The starting design is a nanobody directed at 50S ribosomal protein L7ae from Bacillota, where it rests against a mostly helical surface. All structures and binding outcomes described here are computational predictions, not experimental measurements.

Target sequence: MQNVESGQNKETAKQTADRSSENKIRAYLGFSLRNKTLTLGTDGIEALKKGVRLLIADETIGATAKKRLIACAAEMKCPLYLYRGNIGVFISRPAVKAAALKDKNLADALEKTVRANEQWKLYSGGEI

Starting design: QVQLQESGGGLVQAGDSLRLSCTTSGSTLDDYSMGWFRQAPGEEREFGASILIPGYTKYADSVKGRFTISRDNAKNTVYLQMNSLKAEDTAVYYCAALELPGIDFEGNKKYWGQGTQVTVSS

Residues are numbered sequentially along each chain, without an antibody numbering scheme. In the binder's CDR1, Asp30 and Asp31 form salt bridges with target Lys24, and Asp31 hydrogen-bonds to target Ser20. In CDR2, Ile53 lies against the target's Tyr28 and Leu106, while Tyr56 meets its Phe31, Asp103 and Leu106 and hydrogen-bonds to Asn35 and Asp103. From CDR3, Leu100, Pro101 and Ile103 cover the target helix between Asn23 and Phe31. All mutations below are in the binder.

## Design 1: Leu100Glu

What happens when Leu100Glu puts an acid into CDR3?

Result: The design scores far below the start. Leu100 sits against target Lys24 and Ala27, its backbone hydrogen-bonded to Asn23, but the variant has no reliable placement. Although glutamate could pair with lysine, losing the nonpolar contact probably matters more.

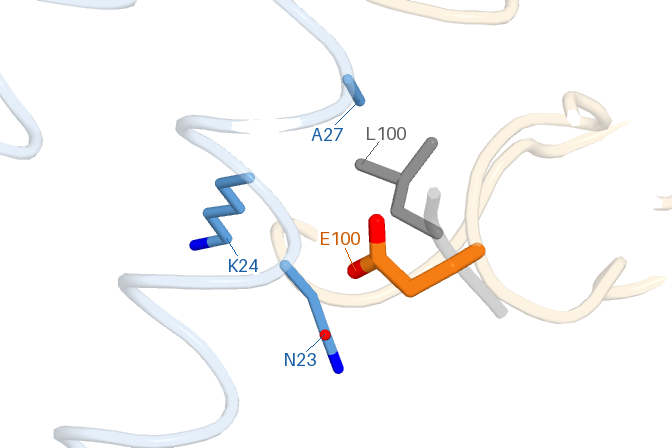
Leu100Glu near target Asn23, Lys24 and Ala27, with the old side chain gray, the new one orange and target residues blue. Throughout, dashed lines are the polar contacts of just the one model drawn; the discussion ignores those that don't recur across predictions.

## Design 2: Pro54Trp

How does a large ring in CDR2, from Pro54Trp, compare with the start?

Result: The calculation strongly disfavors it. Pro54 only grazes target Asn105, so lost contact hardly explains why the binding arrangement becomes uncertain. Proline may hold the loop in shape.

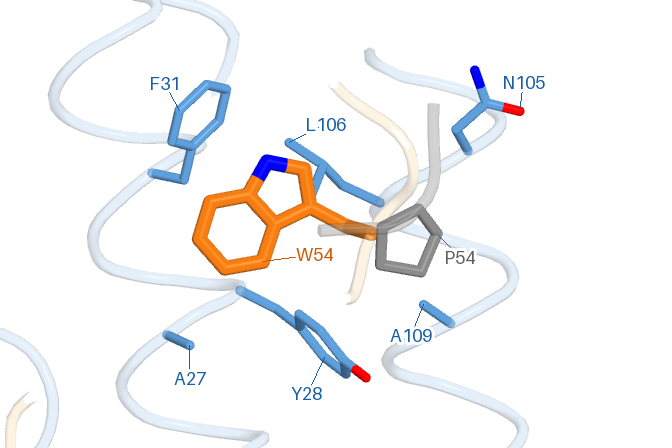
Pro54Trp, overlaid on the earlier pose, near target Tyr28, Phe31, Asn105 and Leu106.

## Design 3: Asp31Tyr, Leu100Pro, Pro101Asp

What follows from combining Asp31Tyr in CDR1 with Leu100Pro and Pro101Asp in CDR3?

Result: This is expected to be a much weaker binder than the start, and it cannot be placed reliably. The mutations remove the charge paired with target Lys24, the leucine beside Ala27 and the proline against Asn23, Arg26 and Ala27. Their individual costs cannot be separated.

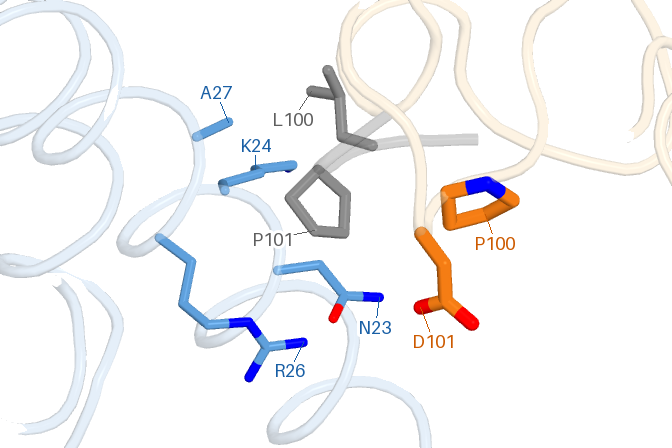
Pro101Asp and Leu100Pro, overlaid on the earlier pose, beside target Asn23, Lys24, Arg26 and Ala27.

## Design 4: Ser33Leu

What does Ser33Leu, trading a small polar CDR1 residue for a hydrophobic one, do?

Result: The modelled interaction gets stronger, and the mutation is carried forward. Serine makes no lasting contact, whereas leucine reaches target Phe31, plausibly burying more of its ring. The binder's Gly55 backbone also gains a hydrogen bond to target Asn105, while the bonds from Tyr56 to target Asp103 and from Leu100 to target Asn23 disappear.

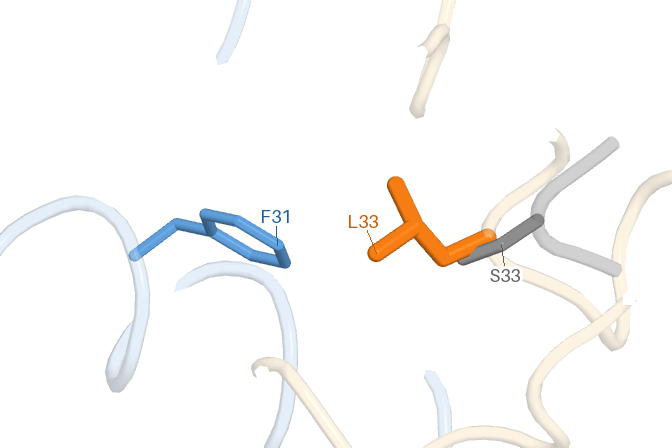
Ser33Leu beside target Phe31.

## Design 5: Ile53Gln, Tyr56Ala, Leu100Phe

With Leu33 in place, how do Ile53Gln and Tyr56Ala in CDR2 fare alongside Leu100Phe in CDR3?

Result: They score far below the best design so far, with no dependable pose. Glutamine brings polarity to a site bordered by target Tyr28, Leu106 and Ala109, alanine removes the ring against Phe31, and phenylalanine adds bulk by Ala27. Any of these could contribute.

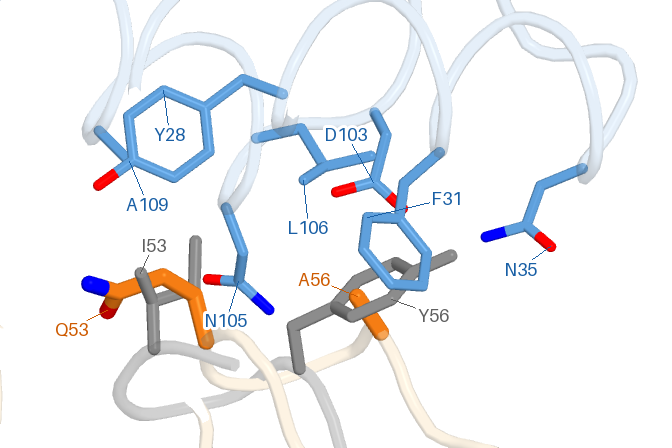
Tyr56Ala and Ile53Gln near target Tyr28, Phe31, Asn35, Leu106 and Ala109.

## Design 6: Tyr56Leu, Pro101Gln, Ile103Asp

What if Tyr56Leu in CDR2 is joined by Pro101Gln and Ile103Asp in CDR3?

Result: The modelled interaction gets much weaker than in the best design so far. Leu56 keeps target Phe31 but loses Leu106 and the hydrogen bond to Asn35. Gln101 only brushes target Asn23, and the binder's Asp103 gives up isoleucine's contact with target Phe31 and its backbone bond to Arg34. Polar contacts shift elsewhere, including a regained salt bridge from Asp31 to target Lys24, but apparently cannot offset the lost packing.

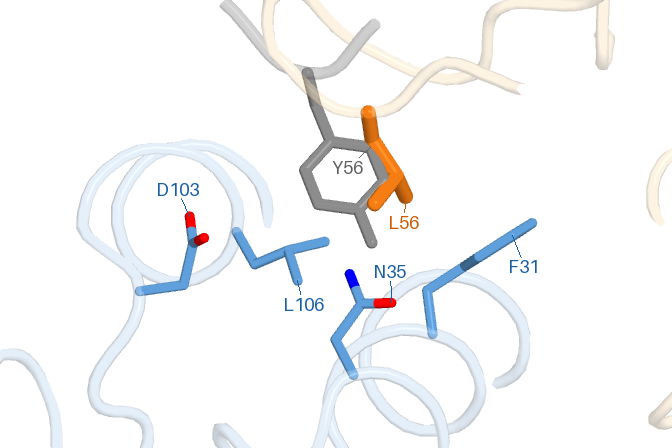
Tyr56Leu near target Phe31, Asn35, Asp103 and Leu106.

## Design 7: Asp31Pro, Ile53Phe, Tyr56Arg

How does the binder respond to Asp31Pro in CDR1 with Ile53Phe and Tyr56Arg in CDR2?

Result: The combination is heavily disfavored against the best design so far, and its position is uncertain. Proline removes the side chain bonded to target Ser20, phenylalanine may crowd Tyr28, and arginine brings charge toward Phe31 and Leu106. No single cause is isolated.

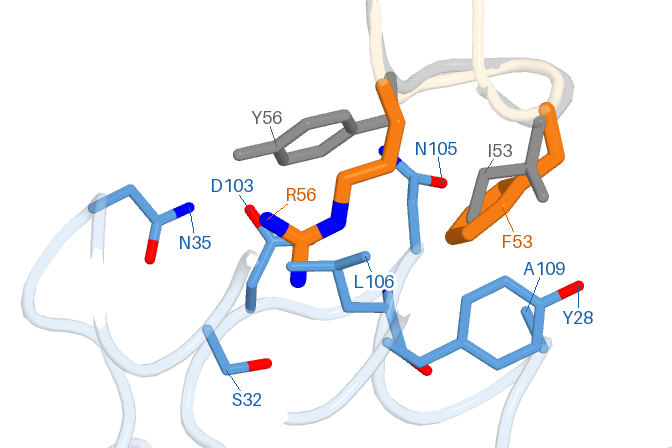
Ile53Phe and Tyr56Arg, overlaid on the earlier pose, near target Tyr28, Asn35, Asp103 and Leu106.

## Design 8: Leu100Ile

Does Leu100Ile, a swap between isomers in CDR3, make a difference?

Result: It scores far below the best design so far. Leucine fits against target Asn23, Lys24 and Ala27, yet isoleucine yields no convincing pose. Both are hydrophobic, so shape may matter: isoleucine branches closer to the backbone.

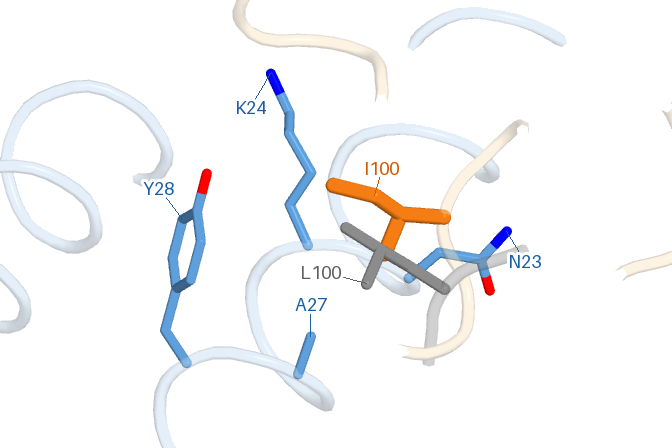
Leu100Ile beside target Asn23, Lys24, Ala27 and Tyr28.

## Design 9: Pro54Ile

What does an aliphatic side chain do in CDR2, through Pro54Ile?

Result: A much weaker binder than the best design so far is expected. As with tryptophan, the model cannot settle on a placement. Proline's faint contact with target Asn105 explains little, again suggesting a role in loop shape.

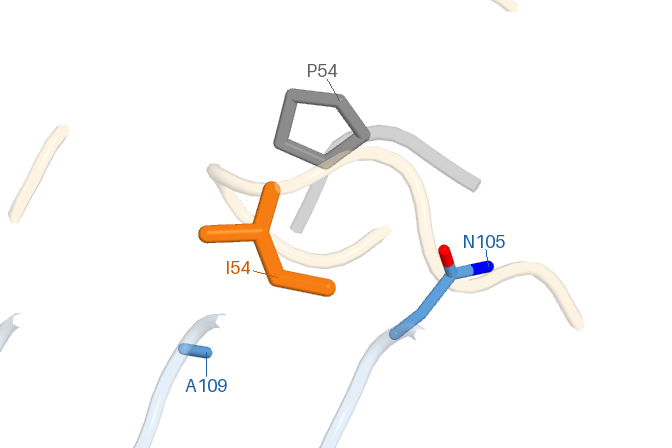
Pro54Ile near target Asn105 and Ala109.

## Design 10: Gly55Asn

What comes of giving the neighboring CDR2 position a side chain with Gly55Asn?

Result: The calculation favors it over the best design so far, and Asn55 stays. Both residues bond to target Asn105 through the backbone, so contacts do not explain the gain. Asparagine tolerates many glycine-like turn conformations and might steady the loop.

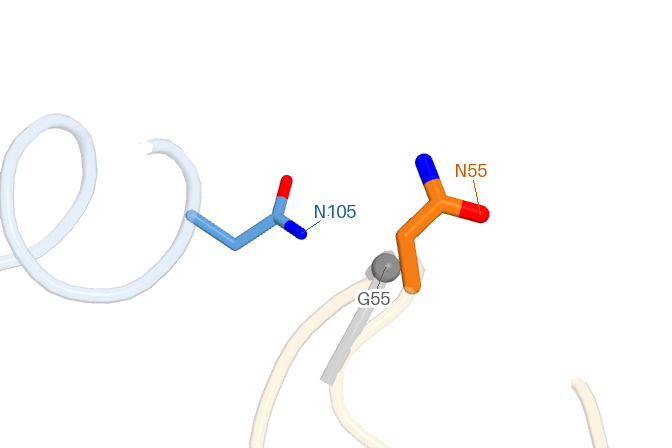
Gly55Asn beside target Asn105.

## Design 11: Asp31Ser, Tyr56Arg, Ile103Pro

What happens when Asp31Ser, Tyr56Arg and Ile103Pro alter all three loops?

Result: The design falls far below the best design so far in the calculation and lacks a trustworthy pose. Asp31's bond to target Ser20 and Tyr56's contacts around Phe31 are put at risk. Proline also restricts the backbone where Ile103 bonds to target Arg34 and spans Ala27, Gly30 and Phe31. The blame cannot be divided.

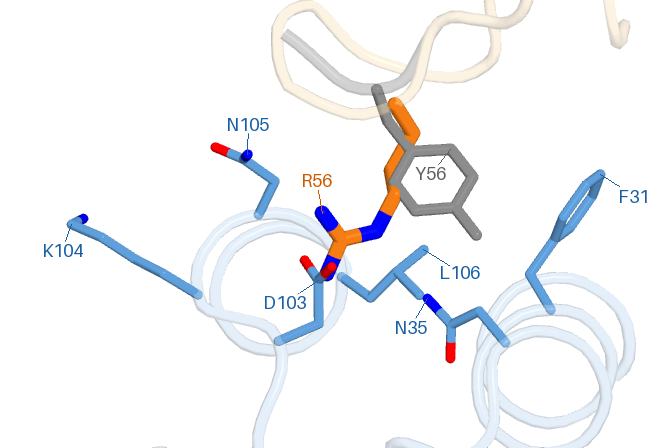
Tyr56Arg, overlaid on the earlier pose, near target Phe31, Asn35, Asp103 and Leu106.

## Design 12: Leu100Phe

How does Leu100Phe in CDR3 behave on its own?

Result: The modelled interaction becomes far weaker than in the best design so far, with no clear placement. Together with the glutamate and isoleucine variants, this suggests that the surface at target Asn23, Lys24 and Ala27 suits leucine's particular shape.

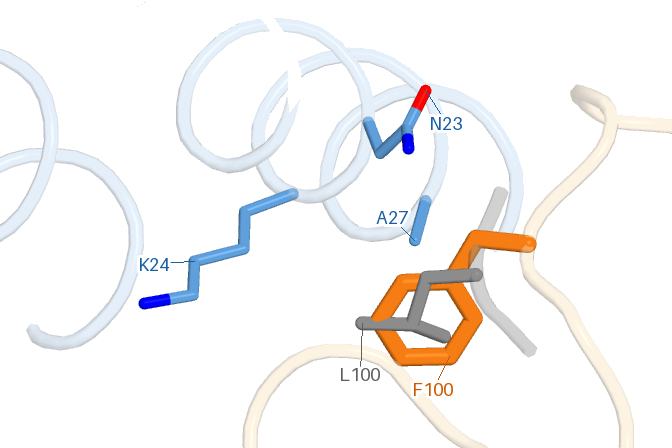
Leu100Phe beside target Asn23, Lys24 and Ala27.

## Design 13: Ile53Leu, Tyr56Phe, Gly102Ala

What do Ile53Leu and Tyr56Phe in CDR2 do together with Gly102Ala in CDR3?

Result: This is expected to be a stronger binder than the best design so far, and all three are kept. Leu53 retains isoleucine's target partners, Tyr28, Asn105, Leu106 and Ala109. Phe56 stays against target Phe31 and Leu106 but loses Asp103 and, lacking a hydroxyl, the bond to Asn35. Ala102, like glycine, makes no persistent contact.

Salt bridges from Asp30 to target Lys24 and from Asp104 to target Arg34 also vanish. A closer nonpolar fit or a stiffer CDR3 could compensate, but no mutation can be credited alone.

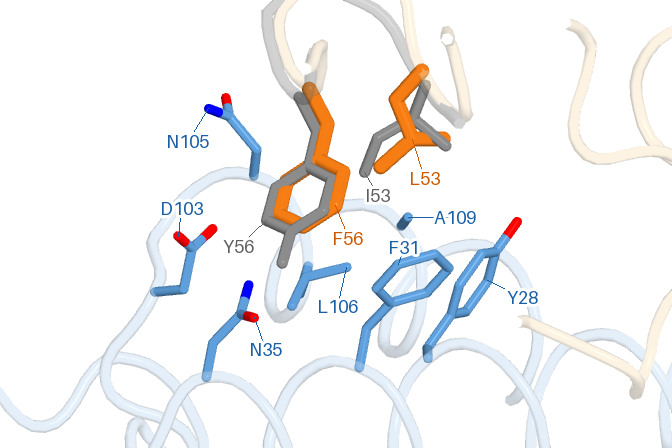
Ile53Leu and Tyr56Phe near target Tyr28, Phe31, Asn35, Leu106 and Ala109.

## Design 14: Leu52Tyr

What is the effect of an aromatic ring from Leu52Tyr in CDR2?

Result: It is strongly disfavored relative to the best design so far. Leu52 nestles against target Tyr28 and Phe31, whereas the variant finds no secure position. Tyrosine may fit poorly between those rings.

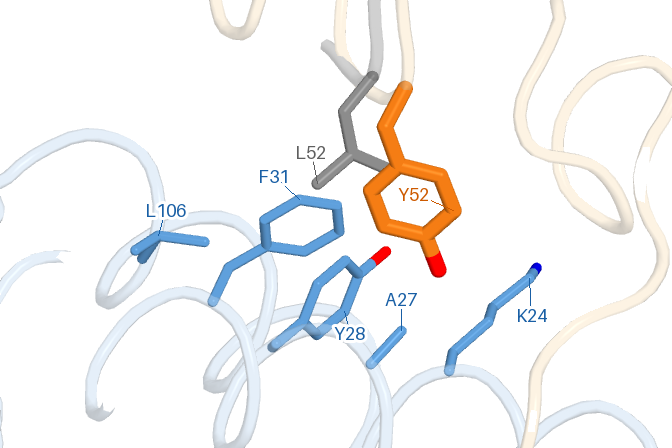
Leu52Tyr near target Ala27, Tyr28, Phe31 and Leu106.

## Design 15: Leu52Met, Leu53Ile, Leu100Lys

How do Leu52Met and Leu53Ile in CDR2 combine with Leu100Lys in CDR3?

Result: The design scores well below the best design so far and has no reliable pose. Methionine changes the shape facing target Tyr28 and Phe31, while Ile53 was accommodated earlier. Lysine is a plausible culprit, replacing a sensitive leucine with positive charge beside target Lys24, though it is not tested alone.

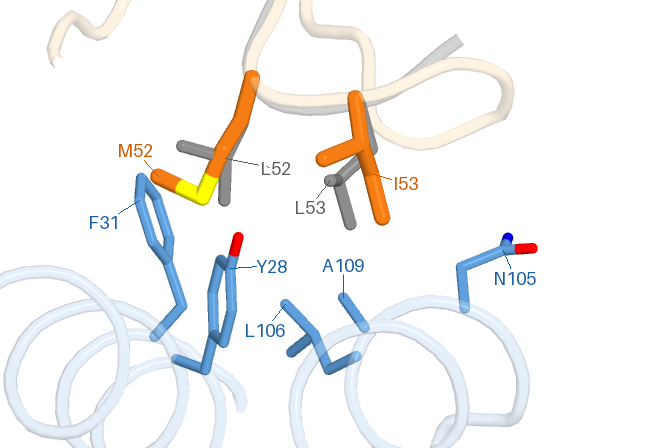
Leu53Ile and Leu52Met, overlaid on the earlier pose, near target Tyr28, Phe31, Leu106 and Ala109.

## Design 16: Leu53His

What does a polar ring in CDR2, from Leu53His, change?

Result: Modelled binding is much weaker than for the best design so far. Histidine keeps target Ala109 but loses Tyr28, Asn105 and Leu106, suggesting that this site prefers an aliphatic side chain. A new contact between Asp30 and target Lys24 does not make up for it.

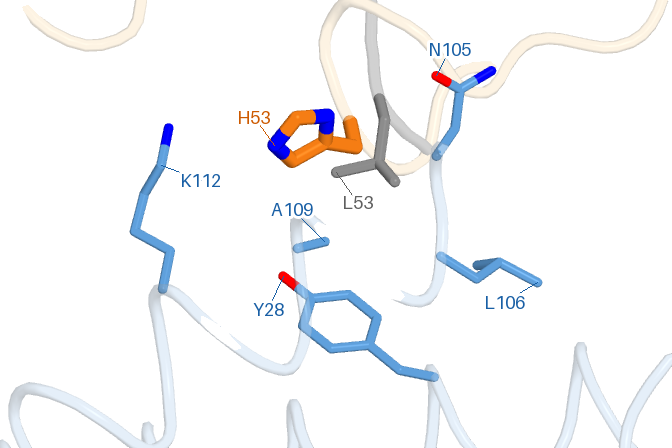
Leu53His near target Tyr28, Asn105, Leu106 and Ala109.

## Design 17: Asp104Phe

What happens when Asp104Phe replaces a CDR3 acid with an aromatic residue?

Result: It scores below the best design so far. Aspartate only skims target Arg34, while phenylalanine lies against it. The added contact brings no predicted benefit, perhaps because a negative charge near arginine is worth more.

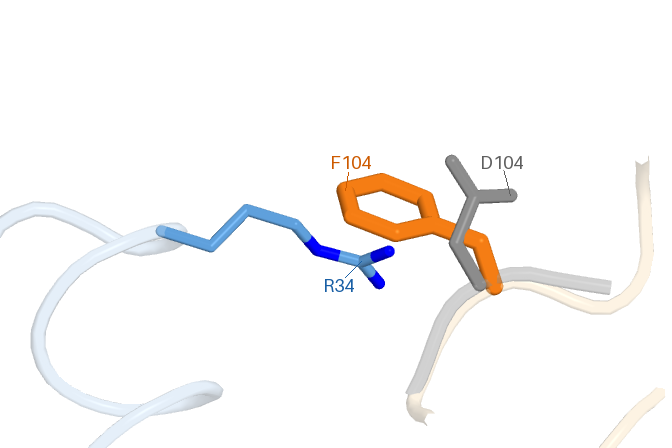
Asp104Phe beside target Arg34.

## What the target wants

Design 13 is the best overall, combining Ser33Leu, Ile53Leu, Gly55Asn, Tyr56Phe and Gly102Ala. It scores far above the start, with a confidently predicted interface.

Final design: QVQLQESGGGLVQAGDSLRLSCTTSGSTLDDYLMGWFRQAPGEEREFGASILLPNFTKYADSVKGRFTISRDNAKNTVYLQMNSLKAEDTAVYYCAALELPAIDFEGNKKYWGQGTQVTVSS

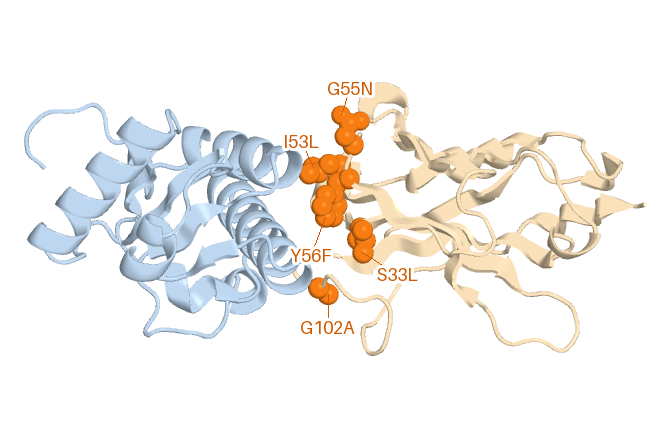
The final complex, with the target pale blue, the binder pale orange and side chains that differ from the start as orange spheres.

The predictions favor nonpolar cover for the target's Tyr28, Phe31 and Leu106, supplied by binder leucines at 33, 52 and 53 and phenylalanine at 56. In CDR3, they favor Leu100, Pro101 and Ile103 along the target helix from Asn23 to Arg34, although the last two are changed only in combinations. Hydrogen bonds complete the interface: binder Asp31 to target Ser20, and the backbones of Asn55, Leu100 and Ile103 to target Asn105, Asn23 and Arg34, respectively.

The calculations argue against replacing binder Leu100 or Pro54, and against tyrosine at 52, histidine at 53 or phenylalanine at 104. The starting salt bridges appear dispensable. Overall, the predictions favor closely fitting hydrophobic side chains over added bulk or charge.